Changing a nanobody against a DUF370 protein

An aspartate sits on a helix of this target, a DUF370 domain-containing protein from Bacillota, with its negative charge right beside a greasy methionine. The binder is a nanobody of 119 residues.

The target sequence: MYIHLGHVTLTALKNIVGIFDMDTATVQKATRNFLRQGEINHEIINVSNELPKTFVVCERKGVKKTYISPVAVGTLEKRLNRKL

The starting nanobody: QVQLVESGGGLVQAGGSLRLSCTASGRTSDLSGNAWFRQAPGKEREFLATVYWRSGGTYYMDSVKGRFTISRDKGKNTVYLQMDSLKPEDTAVYYCTAGDKYRPTPAYWGQGTQVTVSS

Modelled complex:
């Protein structure tokens, strides 16, 4: 079962660790460090050329991927609820 | 309402640098974020970089990461885009954008400033 993160990008629901708003979540230093480490480790995936609103942290068998999505947190949460 | 005015565009040789400025006027107390977009001839408008006002954090698209730097001077209601190592493919009209607490970025748009990078 998959969810759209914007454009043509899909991810499996079971791999989602968390969904975070770019503006509010990056207030915390720990969050900024997490994203910086993700860039260094090549774990960041840009979904589109649109302004980023959300980052979606995914993990499967120890492999981390963080998707930068133009879809708002509220919209993604509604999509998740419809799948559950 | 908020008005945005860009400046600093022009003609520059490949490998050169430009600094774009974007100054906000009007009801600036409610501004919540700024972003830069560009549009090259025959292409769709694309997002380049943003600064998030709550965190002060920034985000850059891969095409400009490491070459462009967005920064903000709260005291002057001004956002900058420092563009280094410019390439001919950076030739475009550059737009400053903003949002407020009611309408997220990019709710407000400047008129744009032309940047031309010659090879």
């Amino acid at each position: 079962m998959y969810i759209h993160l914007g454009h043509v990008t899909l991810t499996a629901l079971k791999n989602i660790v968390g969904i975070f708003d770019m503006d509010t979540a990056t207030v915390q230093k720990a969050t900024r460090n997490f994203l910086r480490q993700g860039e260094i480790n090549h774990e960041i995936i840009n979904v589109s050329n649109e302004l980023p609103k959300t980052f979606v942290v995914c993990e499967r068998k120890g492999v981390k991927k963080t998707y930068i999505s133009p879809v708002a947190v509220g919209t993604l949460e509604k999509r998740l609820n419809r799948k559950l | 309402q908020v008005q945005l005015v860009e400046s600093g565009g022009g003609l520059v040789q490949a490998g050169g640098s430009l600094r774009l400025s974007c100054t906000a006027s009007g009801r600036t107390s409610d501004l919540s974020g700024n972003a830069w977009f560009r549009q090259a001839p025959g292409k769709e408008r694309e997002f380049l970089a943003t600064v998030y006002w709550r965190s002060g954090g920034t985000y850059y698209m891969d095409s400009v990461k490491g070459r462009f730097t967005i920064s903000r001077d709260k005291g002057k209601n001004t956002v900058y885009l420092q563009m280094d190592s410019l390439k001919p493919e950076d030739t475009a009209v550059y737009y400053c954008t903003a949002g407020d607490k009611y309408r997220p970025t990019p709710a407000y748009w400047g008129q744009g400033t032309q940047v031309t990078v010659s090879s």

Every structure here is computed, and each effect on binding comes from a calculated assessment of the interface rather than an experiment. Residues are numbered sequentially along each chain, with no antibody scheme. Each trial alters the parent, meaning the best design so far. At the outset that is the starting nanobody, which the model cannot place on the target with confidence.

Trial 1 makes Y59N in the binder's CDR2, and it scores below the parent. A small polar amide replaces an aromatic ring, but neither version docks convincingly, so there are no contacts to explain the drop.

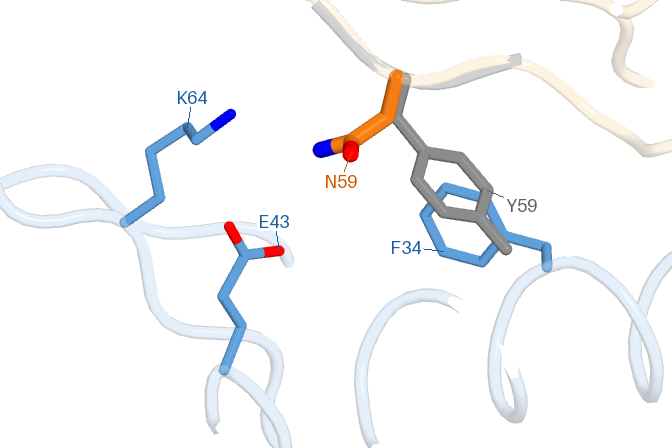
Y59N near target F34, E43 and K64, with the old binder laid onto the new pose, the old side chain gray, the new one orange and target residues blue. Dashes in these pictures mark polar contacts in a single prediction; some don't hold up in repeat predictions, and the text doesn't count them.

Trial 2 tries Y52E, also in CDR2, and the model finds it less likely to bind. The ring gives way to a negative charge, and the nanobody's placement stays uncertain.

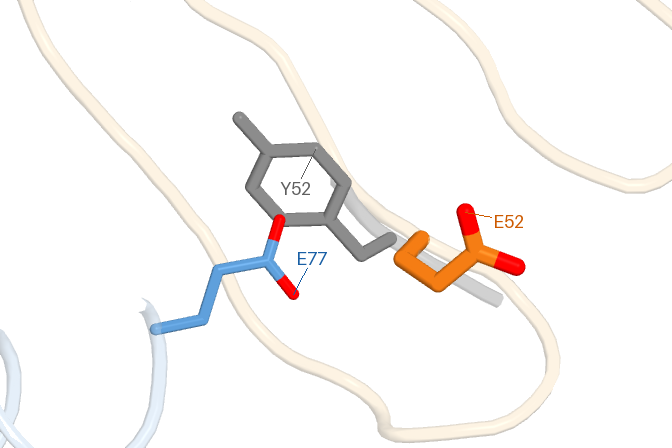
Y52E near target E77, with the old binder laid onto the new pose.

In trial 3, Y52I scores below the parent. Isoleucine is hydrophobic where glutamate is charged, yet it too fails to settle the binder on a site.

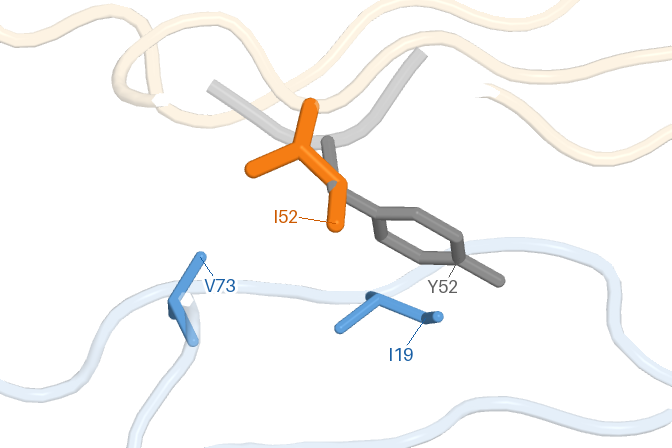
Y52I near target I19 and V73, with the old binder laid onto the new pose.

With Y59L in trial 4, the design is less likely to bind, by the model. Leucine keeps some of tyrosine's bulk without its ring or hydroxyl. There is still no reliable complex to interpret, and the starting sequence remains the parent.

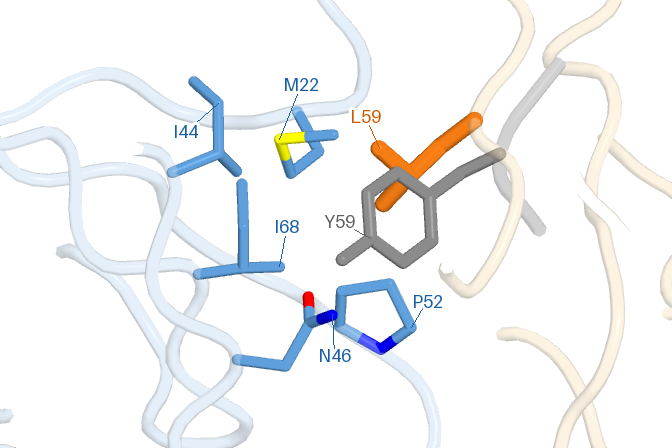
Y59L with target M22, I44, N46, P52 and I68.

Trial 5 brings T105D to CDR3, and it scores above the parent. The nanobody now docks with confidence, and its D105 rests against L51 in a target loop. A leucine is an odd partner for a carboxylate. The target's K53 is close in sequence and might favor the charge, but that is only an inference. D105 is carried forward.

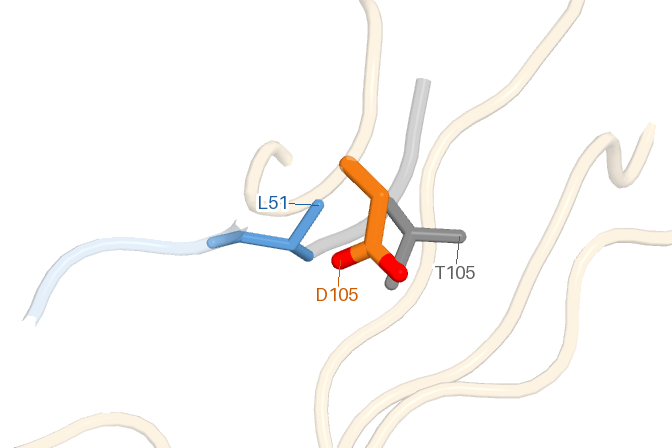
T105D with target L51.

Trial 6 puts S55Y into CDR2, and the result scores far below the parent. The serine lies against the target's helical T26 and V27, hydrogen bonding to T26 and, through its backbone, to D23. With tyrosine the model loses track of the pose. Perhaps the loop, as it stands in this parent, cannot accommodate a ring there.

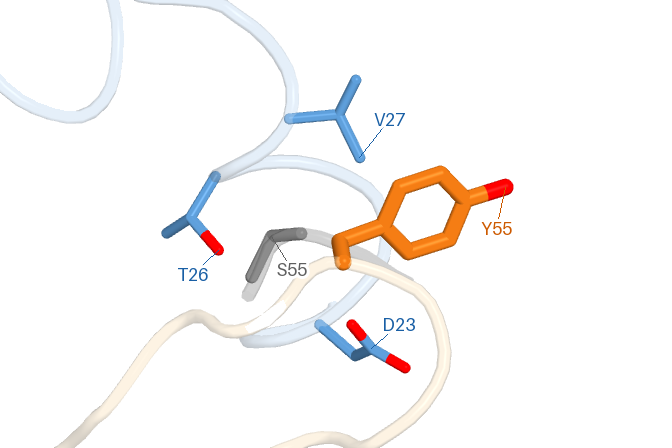
S55Y with target D23, T26 and V27, the variant laid onto the earlier design's pose.

In trial 7, the CDR2 change W53Y leaves the design less likely to bind, by the model. Either ring only grazes the target's D23. Farther off, binder D105 gains a salt bridge to target K53 and lets go of L51. That exchange may be unfavorable, though the contacts at the changed position explain little.

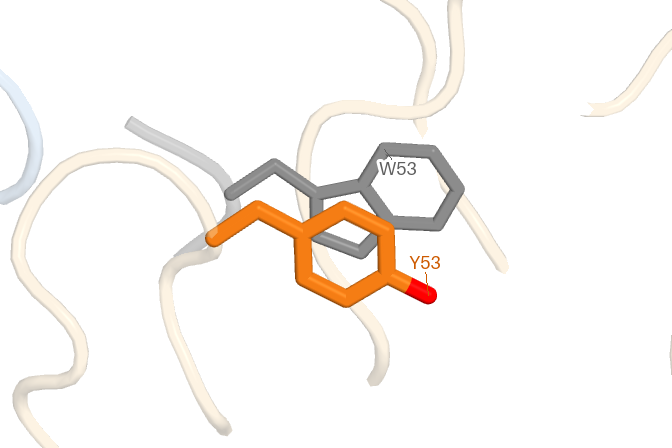
W53Y, with no target residue close enough to be drawn.

Trial 8 combines R54Y and Y59L, and the pair scores far below the parent. Binder R54 lies along target D23 and T24, holding D23 by a salt bridge and a backbone hydrogen bond. Binder Y59 covers the target's hydrophobic M22, P52 and I68 and hydrogen bonds to N46. The new side chains can supply neither that salt bridge nor the bond to N46, and the docking becomes unreliable. The loss cannot be assigned to either change alone.

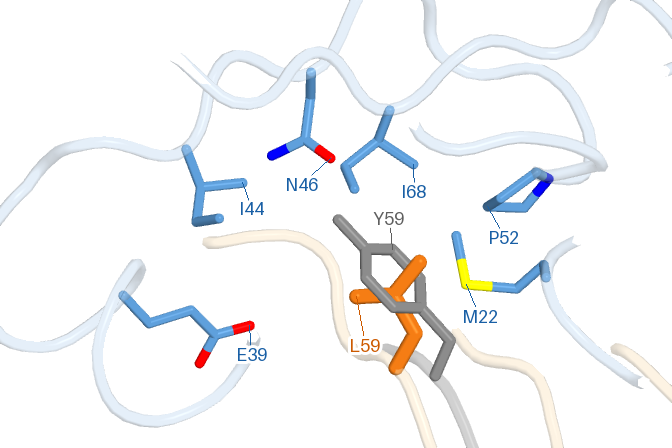
Y59L with target M22, E39, I44, N46, P52 and I68.

G57F, in CDR2, is the change in trial 9, and the model rates it more likely to bind. Glycine has no lasting contact, whereas the phenyl ring settles against the target's helical T26, R32 and L35. A threonine methyl, an arginine's aliphatic stem and a leucine make a good bed for a ring. The new packing seems to outweigh the cost: binder R54 and S55 lose their backbone hydrogen bonds to D23, and R54 comes away from T24. F57 joins the parent.

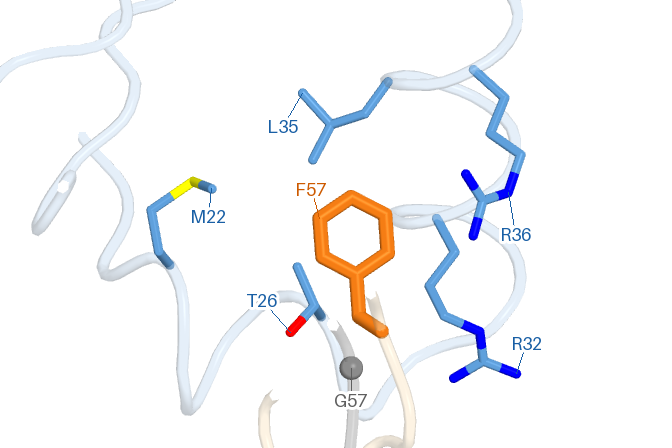
G57F with target M22, T26, R32, L35 and R36.

Trial 10 tests Y52K, which scores far below the parent. In this complex the binder's tyrosine leans on target M22 and D23 and hydrogen bonds to the backbone of target P52. Lysine might look like a partner for D23, but no dependable pose survives. A flexible, charged chain is probably a poor substitute for a flat ring against methionine.

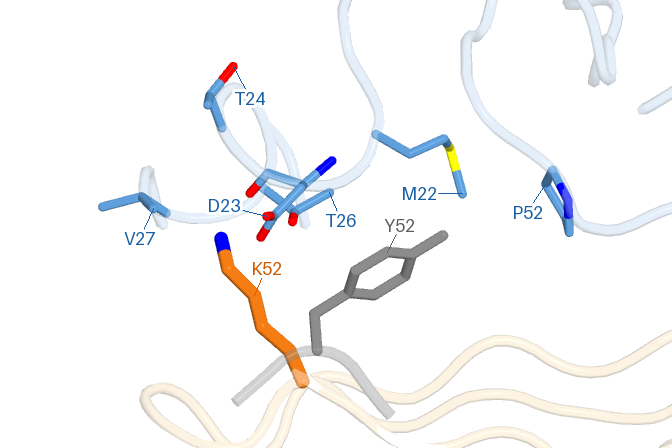
Y52K with target M22, D23, T24, T26, V27 and P52, the variant laid onto the earlier design's pose.

Trial 11 takes the same position to phenylalanine, and Y52F scores above the parent. The ring stays against M22 and D23, while the bond to target P52 goes with the hydroxyl. The backbones of binder W53 and R54 now hydrogen bond to D23, and R54 lies against that aspartate instead of V27. Dropping the hydroxyl may let the loop seat better around D23. F52 is kept.

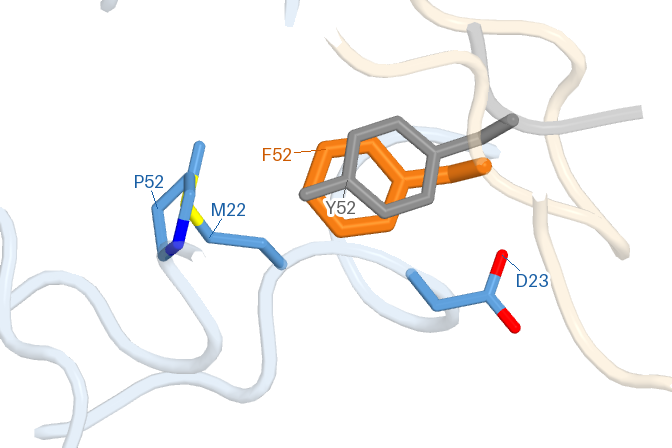
Y52F with target M22, D23 and P52.

By the model, R54S in trial 12 is less likely to bind than the parent. Serine keeps the backbone hydrogen bond and the packing at target D23, and adds a hydrogen bond from its hydroxyl. It gives up the salt bridge and the contact with T24, however, and in this setting the shorter side chain apparently does not repay them.

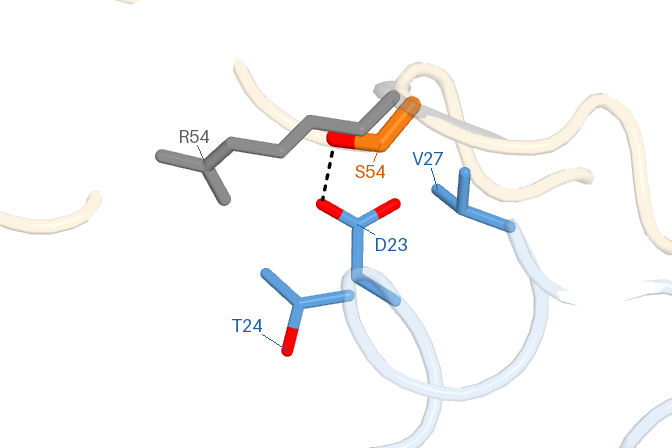
R54S with target D23, T24 and V27.

Trial 13 introduces T50E in CDR2 and scores far below the parent. The threonine only brushes target L51 and P52, yet with glutamate the placement becomes doubtful. A longer, charged side chain would plausibly be crowded against these nonpolar residues, with nothing to compensate for its lost water.

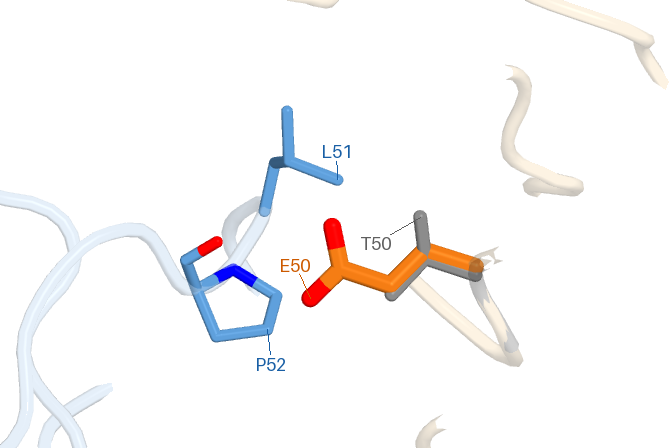
T50E with target L51 and P52, the variant laid onto the earlier design's pose.

Trial 14 pairs R54S with S55Y, and together they score above the parent. S54 again holds target D23 through backbone and side chain, in place of the arginine's salt bridge. Y55 gives up the serine's contacts with T26, stays against V27, and reaches R32, where it both packs and hydrogen bonds. Binder D105 also picks up contact with L51.

Both changes are carried forward, although each has lost on its own. Since R54S alone falls short on this same parent, adding the tyrosine is what tips the balance. The smaller neighbor may make room for it, but the earlier S55Y design also lacked F52 and F57, so the serine cannot be singled out as the reason the ring now fits.

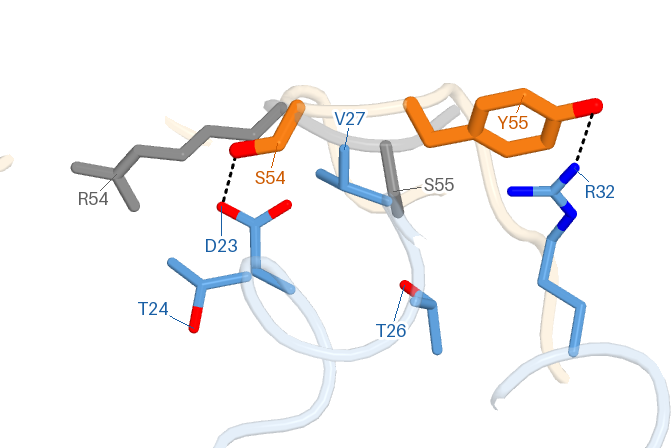
R54S and S55Y with target D23, T24, T26, V27 and R32.

In trial 15, Y55Q makes the design far less likely to bind, by the model. Glutamine still touches target V27 and R32 but loses the hydrogen bond to R32. Elsewhere, binder F57 and the T58 backbone engage target R36, the P104 backbone bonds to target K53, and D105 leaves L51. These new contacts do not rescue it, which suggests that the tyrosine's broad face and hydroxyl matter in this version of the loop.

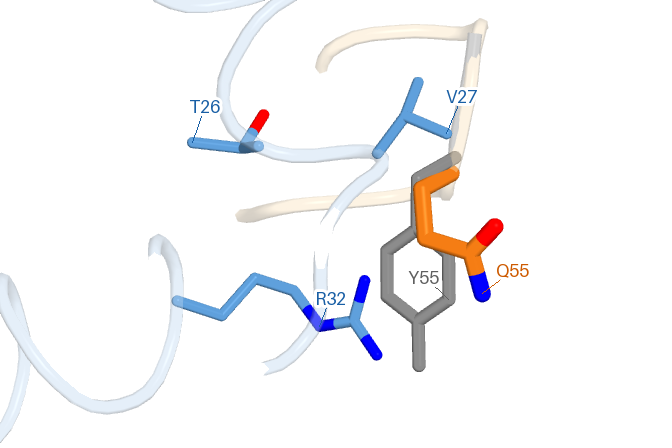
Y55Q with target T26, V27 and R32.

Trial 16 makes G99Y in CDR3, and it scores far below the parent. The glycine has no persistent partner on the target, and the tyrosine variant cannot be placed reliably. Crowding or a reshaped CDR3 is possible, but the contacts do not say.

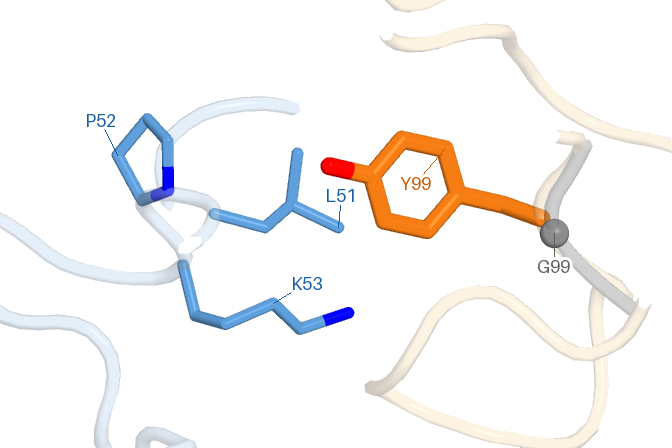
G99Y with target L51, P52 and K53, the variant laid onto the earlier design's pose.

S32K, in CDR1, is trial 17, and the model finds it much less likely to bind. The serine makes no regular contact with the target, yet a long, positive side chain in its place leaves the docking uncertain. No lost contact of the serine accounts for this.

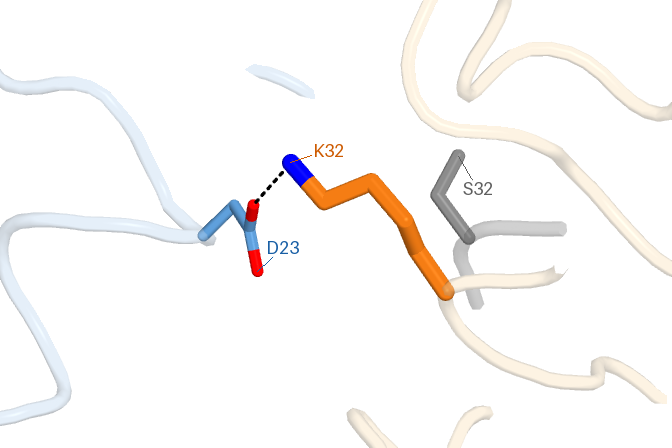
S32K with target D23.

Trial 18 places A107D in CDR3, which scores below the parent. Alanine has no stable contact, and the aspartate forms a salt bridge with target K53, while binder D105 slips off L51. D105 already pairs with that lysine, so a second acid may add little and disturb the loop's packing.

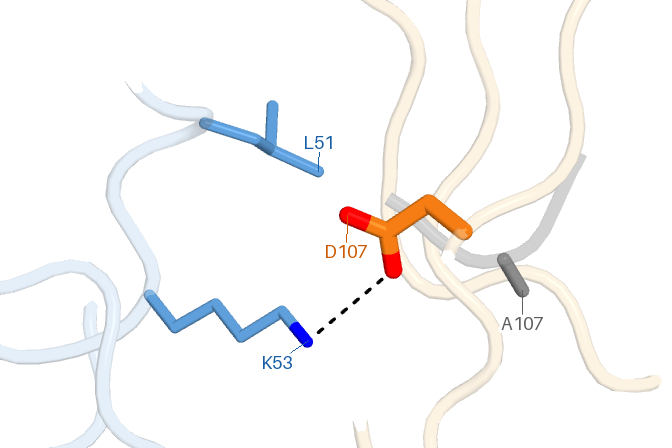
A107D with target L51 and K53, the old binder laid onto the new pose.

Trial 19 tries F52R, and it scores far below the parent. Arginine does make a salt bridge to target D23, but the ring's packing on M22 and D23 disappears, and binder S54 loses its whole grip on the aspartate. Binder F57 now touches M22, without making up the difference. As with lysine, a positive charge seems a poor trade for the ring.

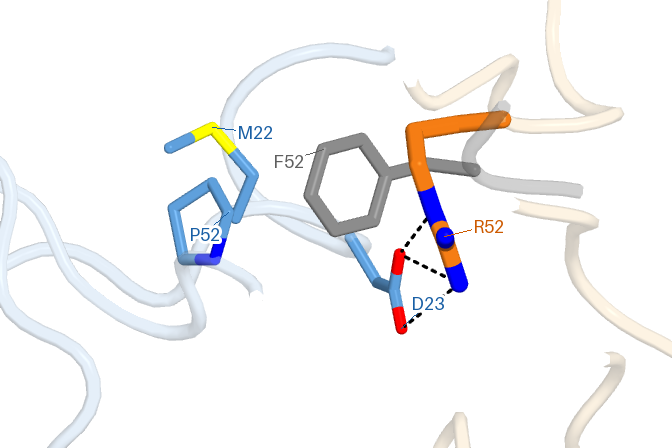
F52R with target M22, D23 and P52.

The best design overall is the one from trial 14, carrying Y52F, R54S, S55Y, G57F and T105D. It scores far above the start, and its predicted interface is confident.

Its sequence: QVQLVESGGGLVQAGGSLRLSCTASGRTSDLSGNAWFRQAPGKEREFLATVFWSYGFTYYMDSVKGRFTISRDKGKNTVYLQMDSLKPEDTAVYYCTAGDKYRPDPAYWGQGTQVTVSS

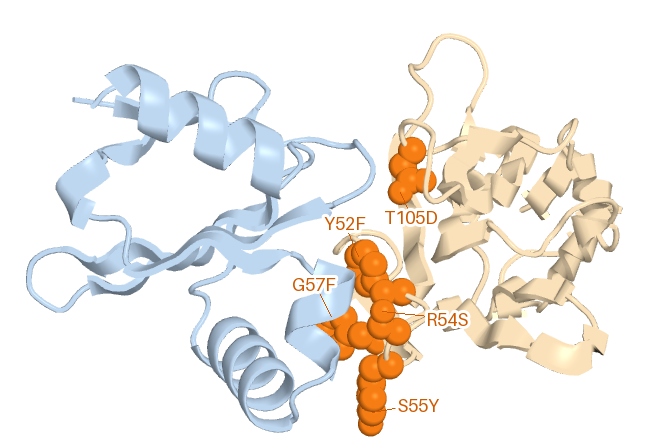
The whole final complex, with the target pale blue, the binder pale orange and the side chains that differ from the start as orange spheres.

The predictions favor a binder that surrounds the target's D23 with hydrogen bonds and covers the nearby surface with aromatic rings. The backbones of binder W53 and S54, together with the S54 hydroxyl, hold D23. Position 52 does best with phenylalanine against M22 and D23, and position 57 with phenylalanine on T26, R32 and L35. Tyrosine suits position 55, against V27 and R32, though it has succeeded only alongside S54, F52 and F57. Binder Y59 covers M22 and I68 and hydrogen bonds to N46, and no design replacing it does better.

The target's loop around L51 is met by the binder's CDR3 and framework. Position 105 favors aspartate, which touches L51 and pairs with target K53, while P106 and F37 also lie against L51. Binder F47 spans target E50, L51 and P52 and makes a backbone hydrogen bond with N49. Binder E46 and M61 touch N49 and N46 respectively, and K65 forms a salt bridge with E39, though these framework contacts are untested by any change.

The predictions argue against charge at binder positions 50 and 52, lysine at 32, tyrosine at 99, glutamine at 55 and a second acid at 107. On this target, a new salt bridge is not expected to help when it costs packing or hydrogen bonds already in place.